# Editing an antibody Fv against a DUF6036 domain-containing protein

The target is a DUF6036 domain-containing protein from Myxococcota: MVNSDFSDLLATFNAHAVEYLVVGAHALAAHGHVRATKDMDVWVRPSAENSTRVLRALAAFGAPLQDLCADDLAGPGLIFQIGVAPVRIDVITAIDGVAFSDAWLDRVEANLGGILVPVLSRHYLIVNKKASGRLQDLADVEWLVKNAR

The starting Fv, with heavy and light chains each numbered sequentially: VH: DVQLQESGPSLVKPSQTLSLTCSVTGDSVGRYRWSWIRKFPGNRLEYMGYVNKNGKTGYNPSLKSRISITRDTSKNQYYLDLNSVTTEDTATYYCANNNLDYWGQGTLVTVSA VL: DIVLTQSPATLSVTPGNSVSLSCRASQSVYDELHWYQQKSHESPRLLIKYADTLESGIPSRFSGSGSGTDFTLSINSVETEDFGMYFCQQGLFKLKTFGGGTKLEIK

Predicted structure:
Amino acid sequence: MVNSDFSDLLATFNAHAVEYLVVGAHALAAHGHVRATKDMDVWVRPSAENSTRVLRALAAFGAPLQDLCADDLAGPGLIFQIGVAPVRIDVITAIDGVAFSDAWLDRVEANLGGILVPVLSRHYLIVNKKASGRLQDLADVEWLVKNAR
Amino acid sequence: DVQLQESGPSLVKPSQTLSLTCSVTGDSVGRYRWSWIRKFPGNRLEYMGYVNKNGKTGYNPSLKSRISITRDTSKNQYYLDLNSVTTEDTATYYCANNNLDYWGQGTLVTVSA
Amino acid sequence: DIVLTQSPATLSVTPGNSVSLSCRASQSVYDELHWYQQKSHESPRLLIKYADTLESGIPSRFSGSGSGTDFTLSINSVETEDFGMYFCQQGLFKLKTFGGGTKLEIK
Repeated sequence: MVNSDFSDLLATFNAHAVEYLVVGAHALAAHGHVRATKDMDVWVRPSAENSTRVLRALAAFGAPLQDLCADDLAGPGLIFQIGVAPVRIDVITAIDGVAFSDAWLDRVEANLGGILVPVLSRHYLIVNKKASGRLQDLADVEWLVKNAR
Repeated sequence: DVQLQESGPSLVKPSQTLSLTCSVTGDSVGRYRWSWIRKFPGNRLEYMGYVNKNGKTGYNPSLKSRISITRDTSKNQYYLDLNSVTTEDTATYYCANNNLDYWGQGTLVTVSA
Repeated sequence: DIVLTQSPATLSVTPGNSVSLSCRASQSVYDELHWYQQKSHESPRLLIKYADTLESGIPSRFSGSGSGTDFTLSINSVETEDFGMYFCQQGLFKLKTFGGGTKLEIK
């Protein structure tokens, strides 16, 4: 079940021309590897221009912005959490092993909750999960390799 | 709604440290970024600095060697210390939230011998 | 450092007329430009956020426009309650900056 807050946020990002990629478990689901998850991981381009679009979109969505400004989003390694379990959205500026510009060129579109959204490619999901290297990540790599498209 | 209130001395002598308190109600000092701003007699506003939710700070370069912003989450307060003041530090001092949409009422601090 | 230059420094206007106030940034601040009003004996009041978005509770005679380096605050049909100081502020960085202000006064 896709929570409406997830699709509402992504629709707001689309309306504000935010450059982003769905990553993590929801990206796996878009490639056919569905497993339970409580949160959405959204990777935004860490550039000055895109950061201002993200901030304006988050404001329009109604996210609490009392500890965030645009230059926080332009830097690497930020994680900005919206909401609490069981509906949490993480807006992040970096993932392990992958540059945003490379992933962006290879992005795929998927339907998520009735809207089209850009998703991390299978290739860069594998690269990211190998770089992260946790047991679940390596299990996900094994699945992605065996079910190659 | 968030409310902020400045408190501290209205008169400070040159070379001393100006110390102000911002008391916050309606939200937690520990959850957000908070600001200090001042307005000089000529109506010029100056952003002085901030403290993040994790206690880290950032300061206006013009004040860096003289300014300190700290907080006490158990009292729901944050603080401004400005060292080695001169008459040019005479201003109305405001505390405010990160978005600068909630401000305290301001407190005039005069630096005079 | 981003410098915000406001012009004019003082603007005299007869109530009922319209005015425009200028703010110019030394480098692009994209849409991260906000406008404040400060009347005598009051704290600054947010009017316009993100260059063009009217804050809740602010009269519709106020509007904002611009992006990048050049921004304008417009007041249609100035009312007597509108006289005071107006400041632009960049929110792009954690360390904010303000413009020098424009004083709006009765002609």

Every structure and binding outcome here is a computational prediction, and none comes from an assay.

## Round 1

Once the heavy chain takes K to P at position 53 and N to Q at position 99, the predicted interaction is severely undermined. In the incumbent, heavy K53 in CDR-H2 rests against target D67, while heavy N99 in CDR-H3 grazes target L65 and Q66. The edited Fv cannot be placed reliably. Proline restricts the backbone and could distort CDR-H2, but this round alone cannot separate the edits. Neither is kept.

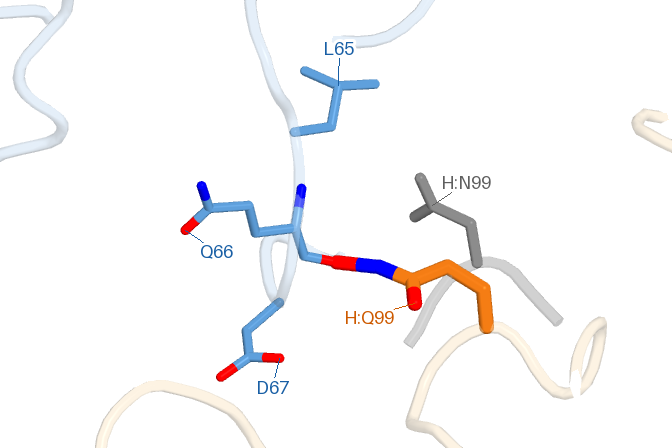
Heavy N to Q at position 99, with the old side chain gray, the new one orange, and target L65, Q66 and D67 blue. Only one of the repeated predictions is pictured each time, with dashes for its possible hydrogen bonds; the description keeps to bonds found in a majority of the models.

## Round 2

The binder bearing N to I at heavy position 97 is predicted to engage the target less tightly than the incumbent does. This CDR-H3 residue goes from brushing target Q66 to packing against it, and heavy N98 and N99 also gain contact with Q66. However, heavy R33 loses its backbone pairing with target Q66 and its packing on D67, and heavy N98 loses its hydrogen bond to the target L65 backbone. The extra packing seems a poor trade for those bonds, and the edit is dropped.

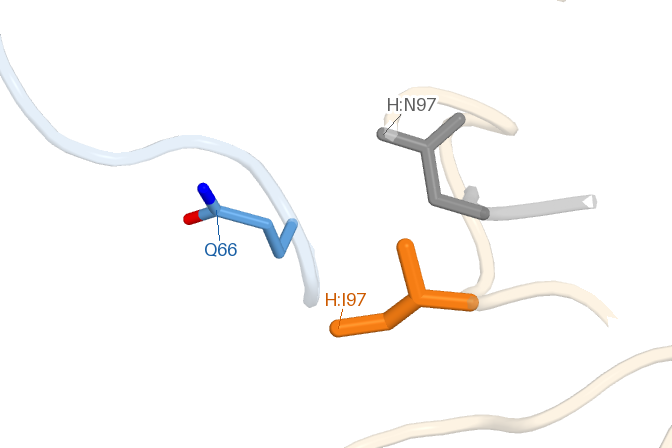
Heavy N to I at position 97, beside target Q66.

## Round 3

After N to Q at heavy position 99 alone, the modelled binder likely binds as before. The longer amide settles against target L65 and Q66, which asparagine only skims, without evident benefit, so the incumbent stays. Since glutamine is tolerated, the proline becomes the likely culprit in round 1.

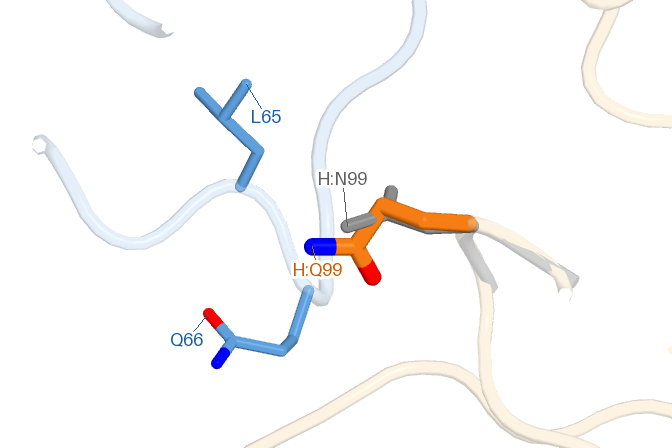
Heavy N to Q at position 99, beside target L65 and Q66.

## Round 4

Once E to L is made at light position 32, the predicted interaction is strengthened. In CDR-L1, glutamate lies against target T52 and A70, whereas leucine meets T52, L55 and R56 along a target helix. Light D31 gains packing on target R56, although light D52 loses its salt bridge and light T53 its hydrogen bond to that arginine. A nonpolar side chain probably suits the patch around target L55 better than a carboxylate, which is costly to pull out of water. This design becomes the incumbent.

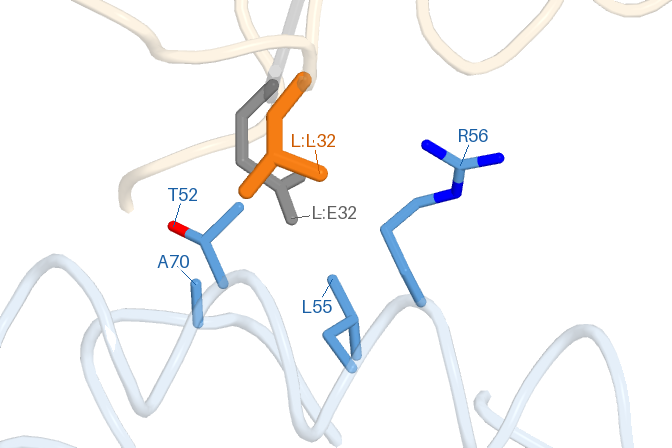
Light E to L at position 32, with target T52, L55, R56 and A70.

## Round 5

The binder bearing Y to F at light position 30 is expected to engage the target about as tightly as the incumbent does. Either ring at this CDR-L1 position covers target A48, E49 and T52, suggesting that the hydroxyl adds little. The edit is not adopted.

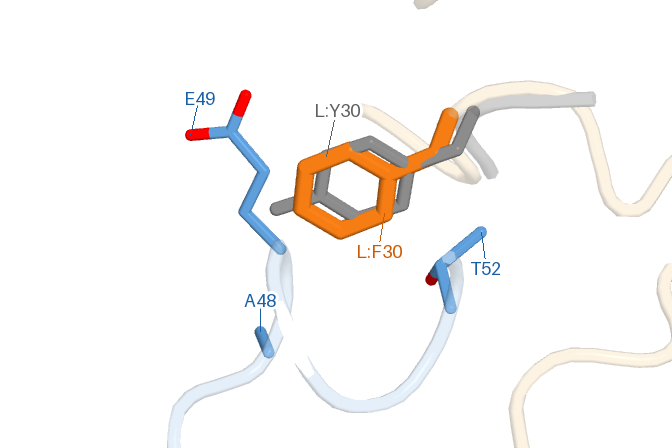
Light Y to F at position 30, with target A48, E49 and T52.

## Round 6

After R to H at heavy position 33, together with light L to I at position 32, Y to F at position 50 and F to S at position 93, the modelled binder likely binds far more loosely. No dependable pose emerges, so only the old contacts offer clues.

Heavy R33 in CDR-H1 pairs backbones with target Q66, leans on D67 and forms a salt bridge with D72. Light L32 and Y50 cover the target helix between T52 and A59, and light F93 meets target D71. A shorter, mostly neutral histidine would plausibly forfeit the salt bridge, but any of the edits could contribute. All are discarded.

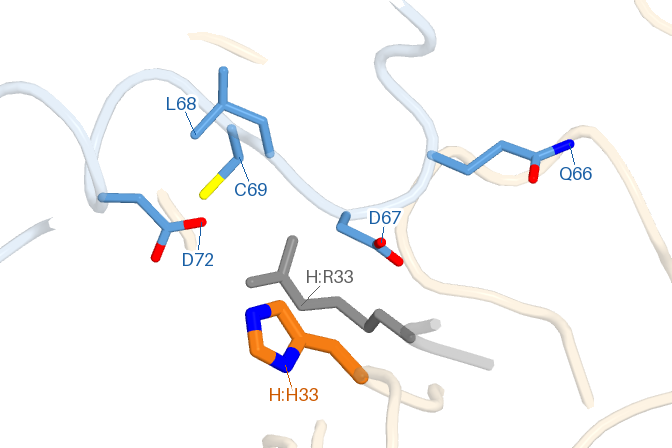
Heavy R to H at position 33, with target Q66, D67, L68, C69 and D72.

## Round 7

Once N to S at heavy position 52 and Y to F at light position 30 are made, the computed interaction is strengthened. Heavy N52 in CDR-H2 has no lasting target contact, while serine just reaches target D67. Next door, heavy K53 exchanges a salt bridge to D67 for a hydrogen bond from its own backbone. Light F30 keeps the tyrosine's contacts.

Because the light edit alone is neutral in round 5, the gain appears to depend on the serine, perhaps through a small shift of the loop. Both edits enter the incumbent.

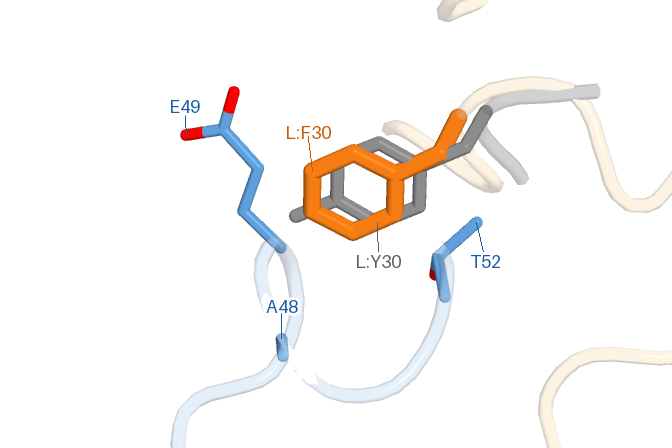
Light Y to F at position 30, beside target A48, E49 and T52.

## Round 8

The binder bearing heavy G to S at position 30 and N to L at position 99, plus light F to K at position 93 and K to R at position 96, is predicted to engage the target more tightly than the incumbent does. Heavy L99 turns a glancing contact into packing against target L65, a natural hydrophobic match. Light K93 in CDR-L3 lies against target D71 as phenylalanine does, and its charge may suit this acidic region, though it forms no salt bridge.

Heavy position 30 still makes no steady contact, and light position 96 still only brushes target C69. No single edit can be credited, and all four are carried forward.

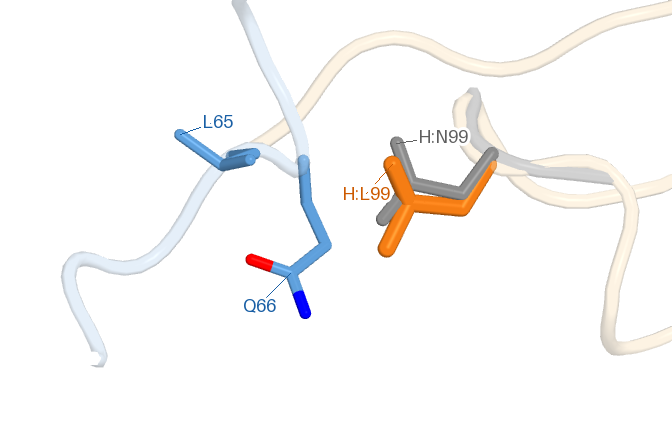
Heavy N to L at position 99, with target L65 and Q66.

## Round 9

After R to S at heavy position 31 and F to V at light position 30, the modelled binder likely binds more loosely. Heavy S31 in CDR-H1 loses the arginine's faint contact with target D67. Light V30 still reaches target T52 but no longer A48 or E49. Reduced coverage of the helix is a plausible cause, though removing a positive charge near D67 could also matter. The incumbent stays.

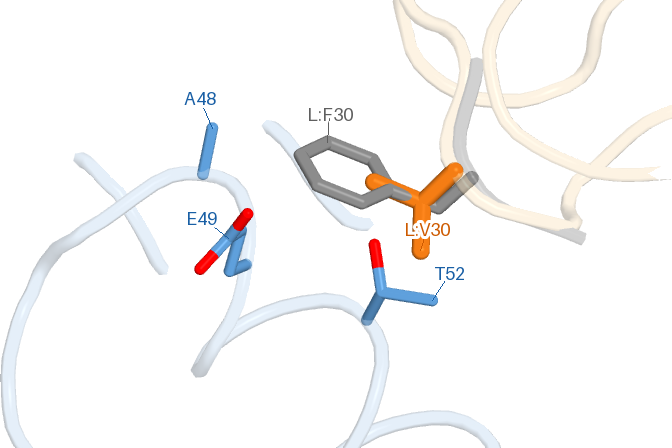
Light F to V at position 30, with target A48, E49 and T52.

## Round 10

Once N to M at heavy position 98 and Y to D at light position 50 are made, the predicted interaction is badly undermined, leaving no convincing bound arrangement. Heavy N98 in CDR-H3 hydrogen-bonds to the backbone of target L65 and L68, which methionine's side chain cannot replicate. Light Y50 in CDR-L2 lies across target R56 and A59, where aspartate offers a complementary charge but much less surface. Either loss could explain the result, and both edits are dropped.

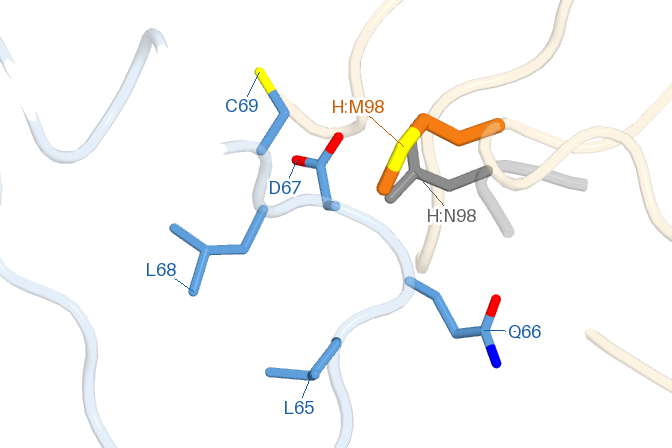
Heavy N to M at position 98, with target L65 through C69.

## Round 11

The binder bearing N to D at heavy position 98, plus light L to V at position 32, G to M at position 91 and L to F at position 92, is expected to engage the target far less tightly than the incumbent does. Its placement is too uncertain to give new contacts.

Aspartate lacks the amide donor that heavy N98 presents to the target backbone, and valine may fall short of target L55. In CDR-L3, added bulk could crowd target A70, which light G91 skims, or disturb the backbone pairing of light L92 with target D71. These possibilities remain entangled, and nothing is kept.

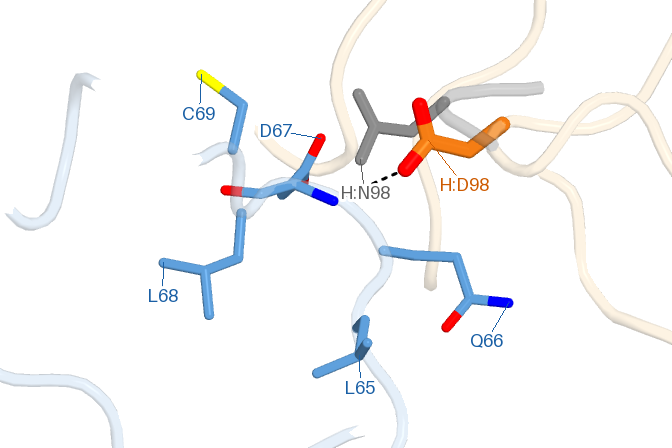
Heavy N to D at position 98, with target L65 through C69.

## Round 12

After K to Y at light position 94, the modelled binder likely binds more loosely. The CDR-L3 lysine forms salt bridges with target D71 and D72 and nestles against both, as well as C69. Tyrosine retains only the hydrogen bond from its backbone to D71. This acidic spot appears to prefer a flexible, positively charged side chain, and the lysine stays.

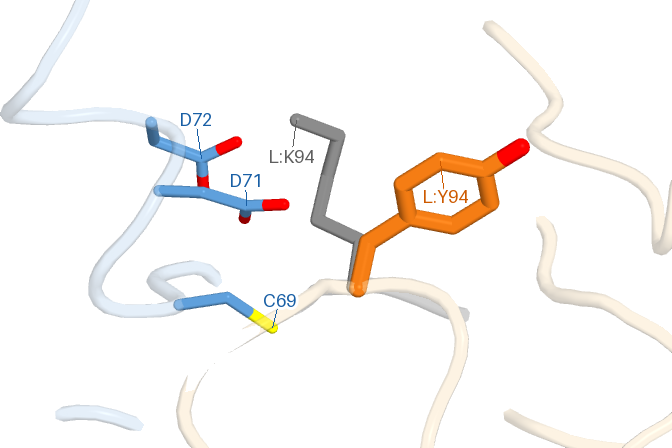
Light K to Y at position 94, with target C69, D71 and D72.

## Round 13

Once the light chain takes D to N at position 31 and L to V at position 32, the computed interaction is sharply weakened, and no trustworthy pose remains. Both edits look conservative, yet neutral asparagine cannot keep the salt bridge to target R56, and the shorter, branched valine may lose leucine's fit against target T52 and L55. Their separate effects are unknown, and the incumbent is unchanged.

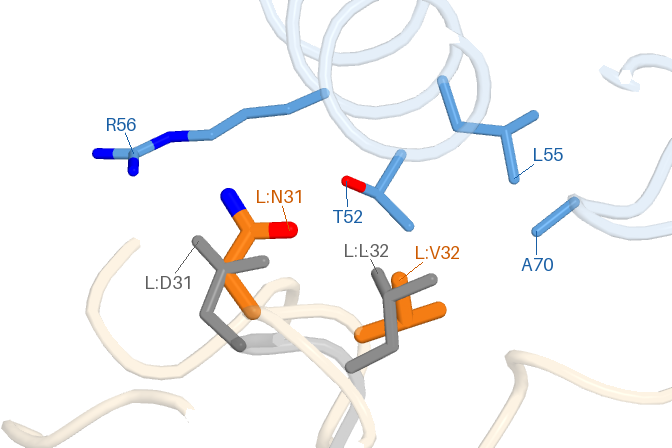
Light L to V at position 32 and D to N at position 31, with target T52, L55, R56 and A70.

## Round 14

The binder bearing F to Y at light position 30 is predicted to engage the target about as tightly as the incumbent does. As in round 5, both rings span target A48, E49 and T52, so the hydroxyl again seems optional. Phenylalanine stays.

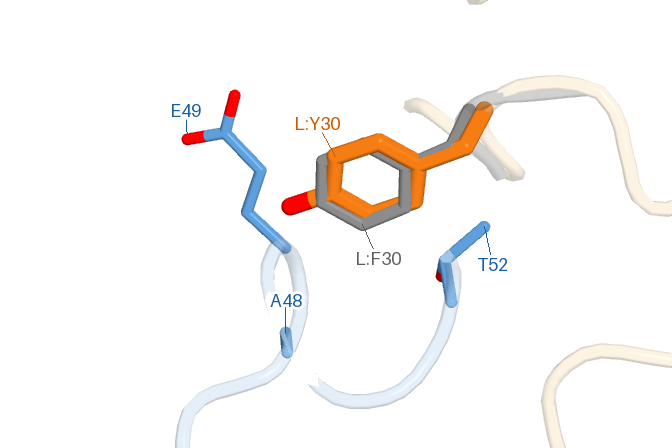
Light F to Y at position 30, with target A48, E49 and T52.

## What this target wants from a binder

The best design comes from round 8, with a confidently modelled interface and far better predicted binding than the start. Its new residues are heavy S30, S52 and L99, and light F30, L32, K93 and R96.

Final sequence: VH: DVQLQESGPSLVKPSQTLSLTCSVTGDSVSRYRWSWIRKFPGNRLEYMGYVSKNGKTGYNPSLKSRISITRDTSKNQYYLDLNSVTTEDTATYYCANNLLDYWGQGTLVTVSA VL: DIVLTQSPATLSVTPGNSVSLSCRASQSVFDLLHWYQQKSHESPRLLIKYADTLESGIPSRFSGSGSGTDFTLSINSVETEDFGMYFCQQGLKKLRTFGGGTKLEIK

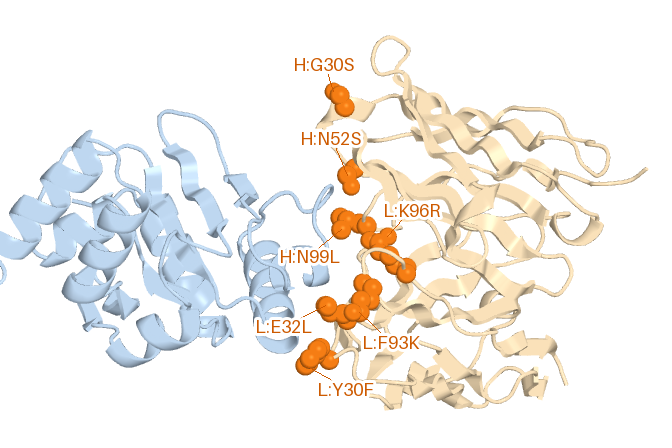
The final complex, with the target pale blue, the binder pale orange, and side chains that differ from the start as orange spheres.

Along the target helix from A48 to A59, the predictions favor broad packing: either F or Y at light 30, and leucine over glutamate at light 32, the clearest single gain. Light D31 and Y50 complete this face at target R56.

At the target loop from L65 to C69, they favor preserving the backbone hydrogen bonds made by heavy R33, K53 and N98. A small serine at heavy 52 and a hydrophobic leucine at heavy 99 accompany gains, though neither is tried alone. Around acidic target D67, D71 and D72, they favor long, positively charged side chains, notably heavy R33 and light K94.

The predictions argue against isoleucine at heavy 97, tyrosine at light 94 and probably proline at heavy 53. On weaker evidence from combined edits, they also discourage shrinking light 30 or 32 to valine and replacing heavy R33, heavy N98, light D31 or light Y50.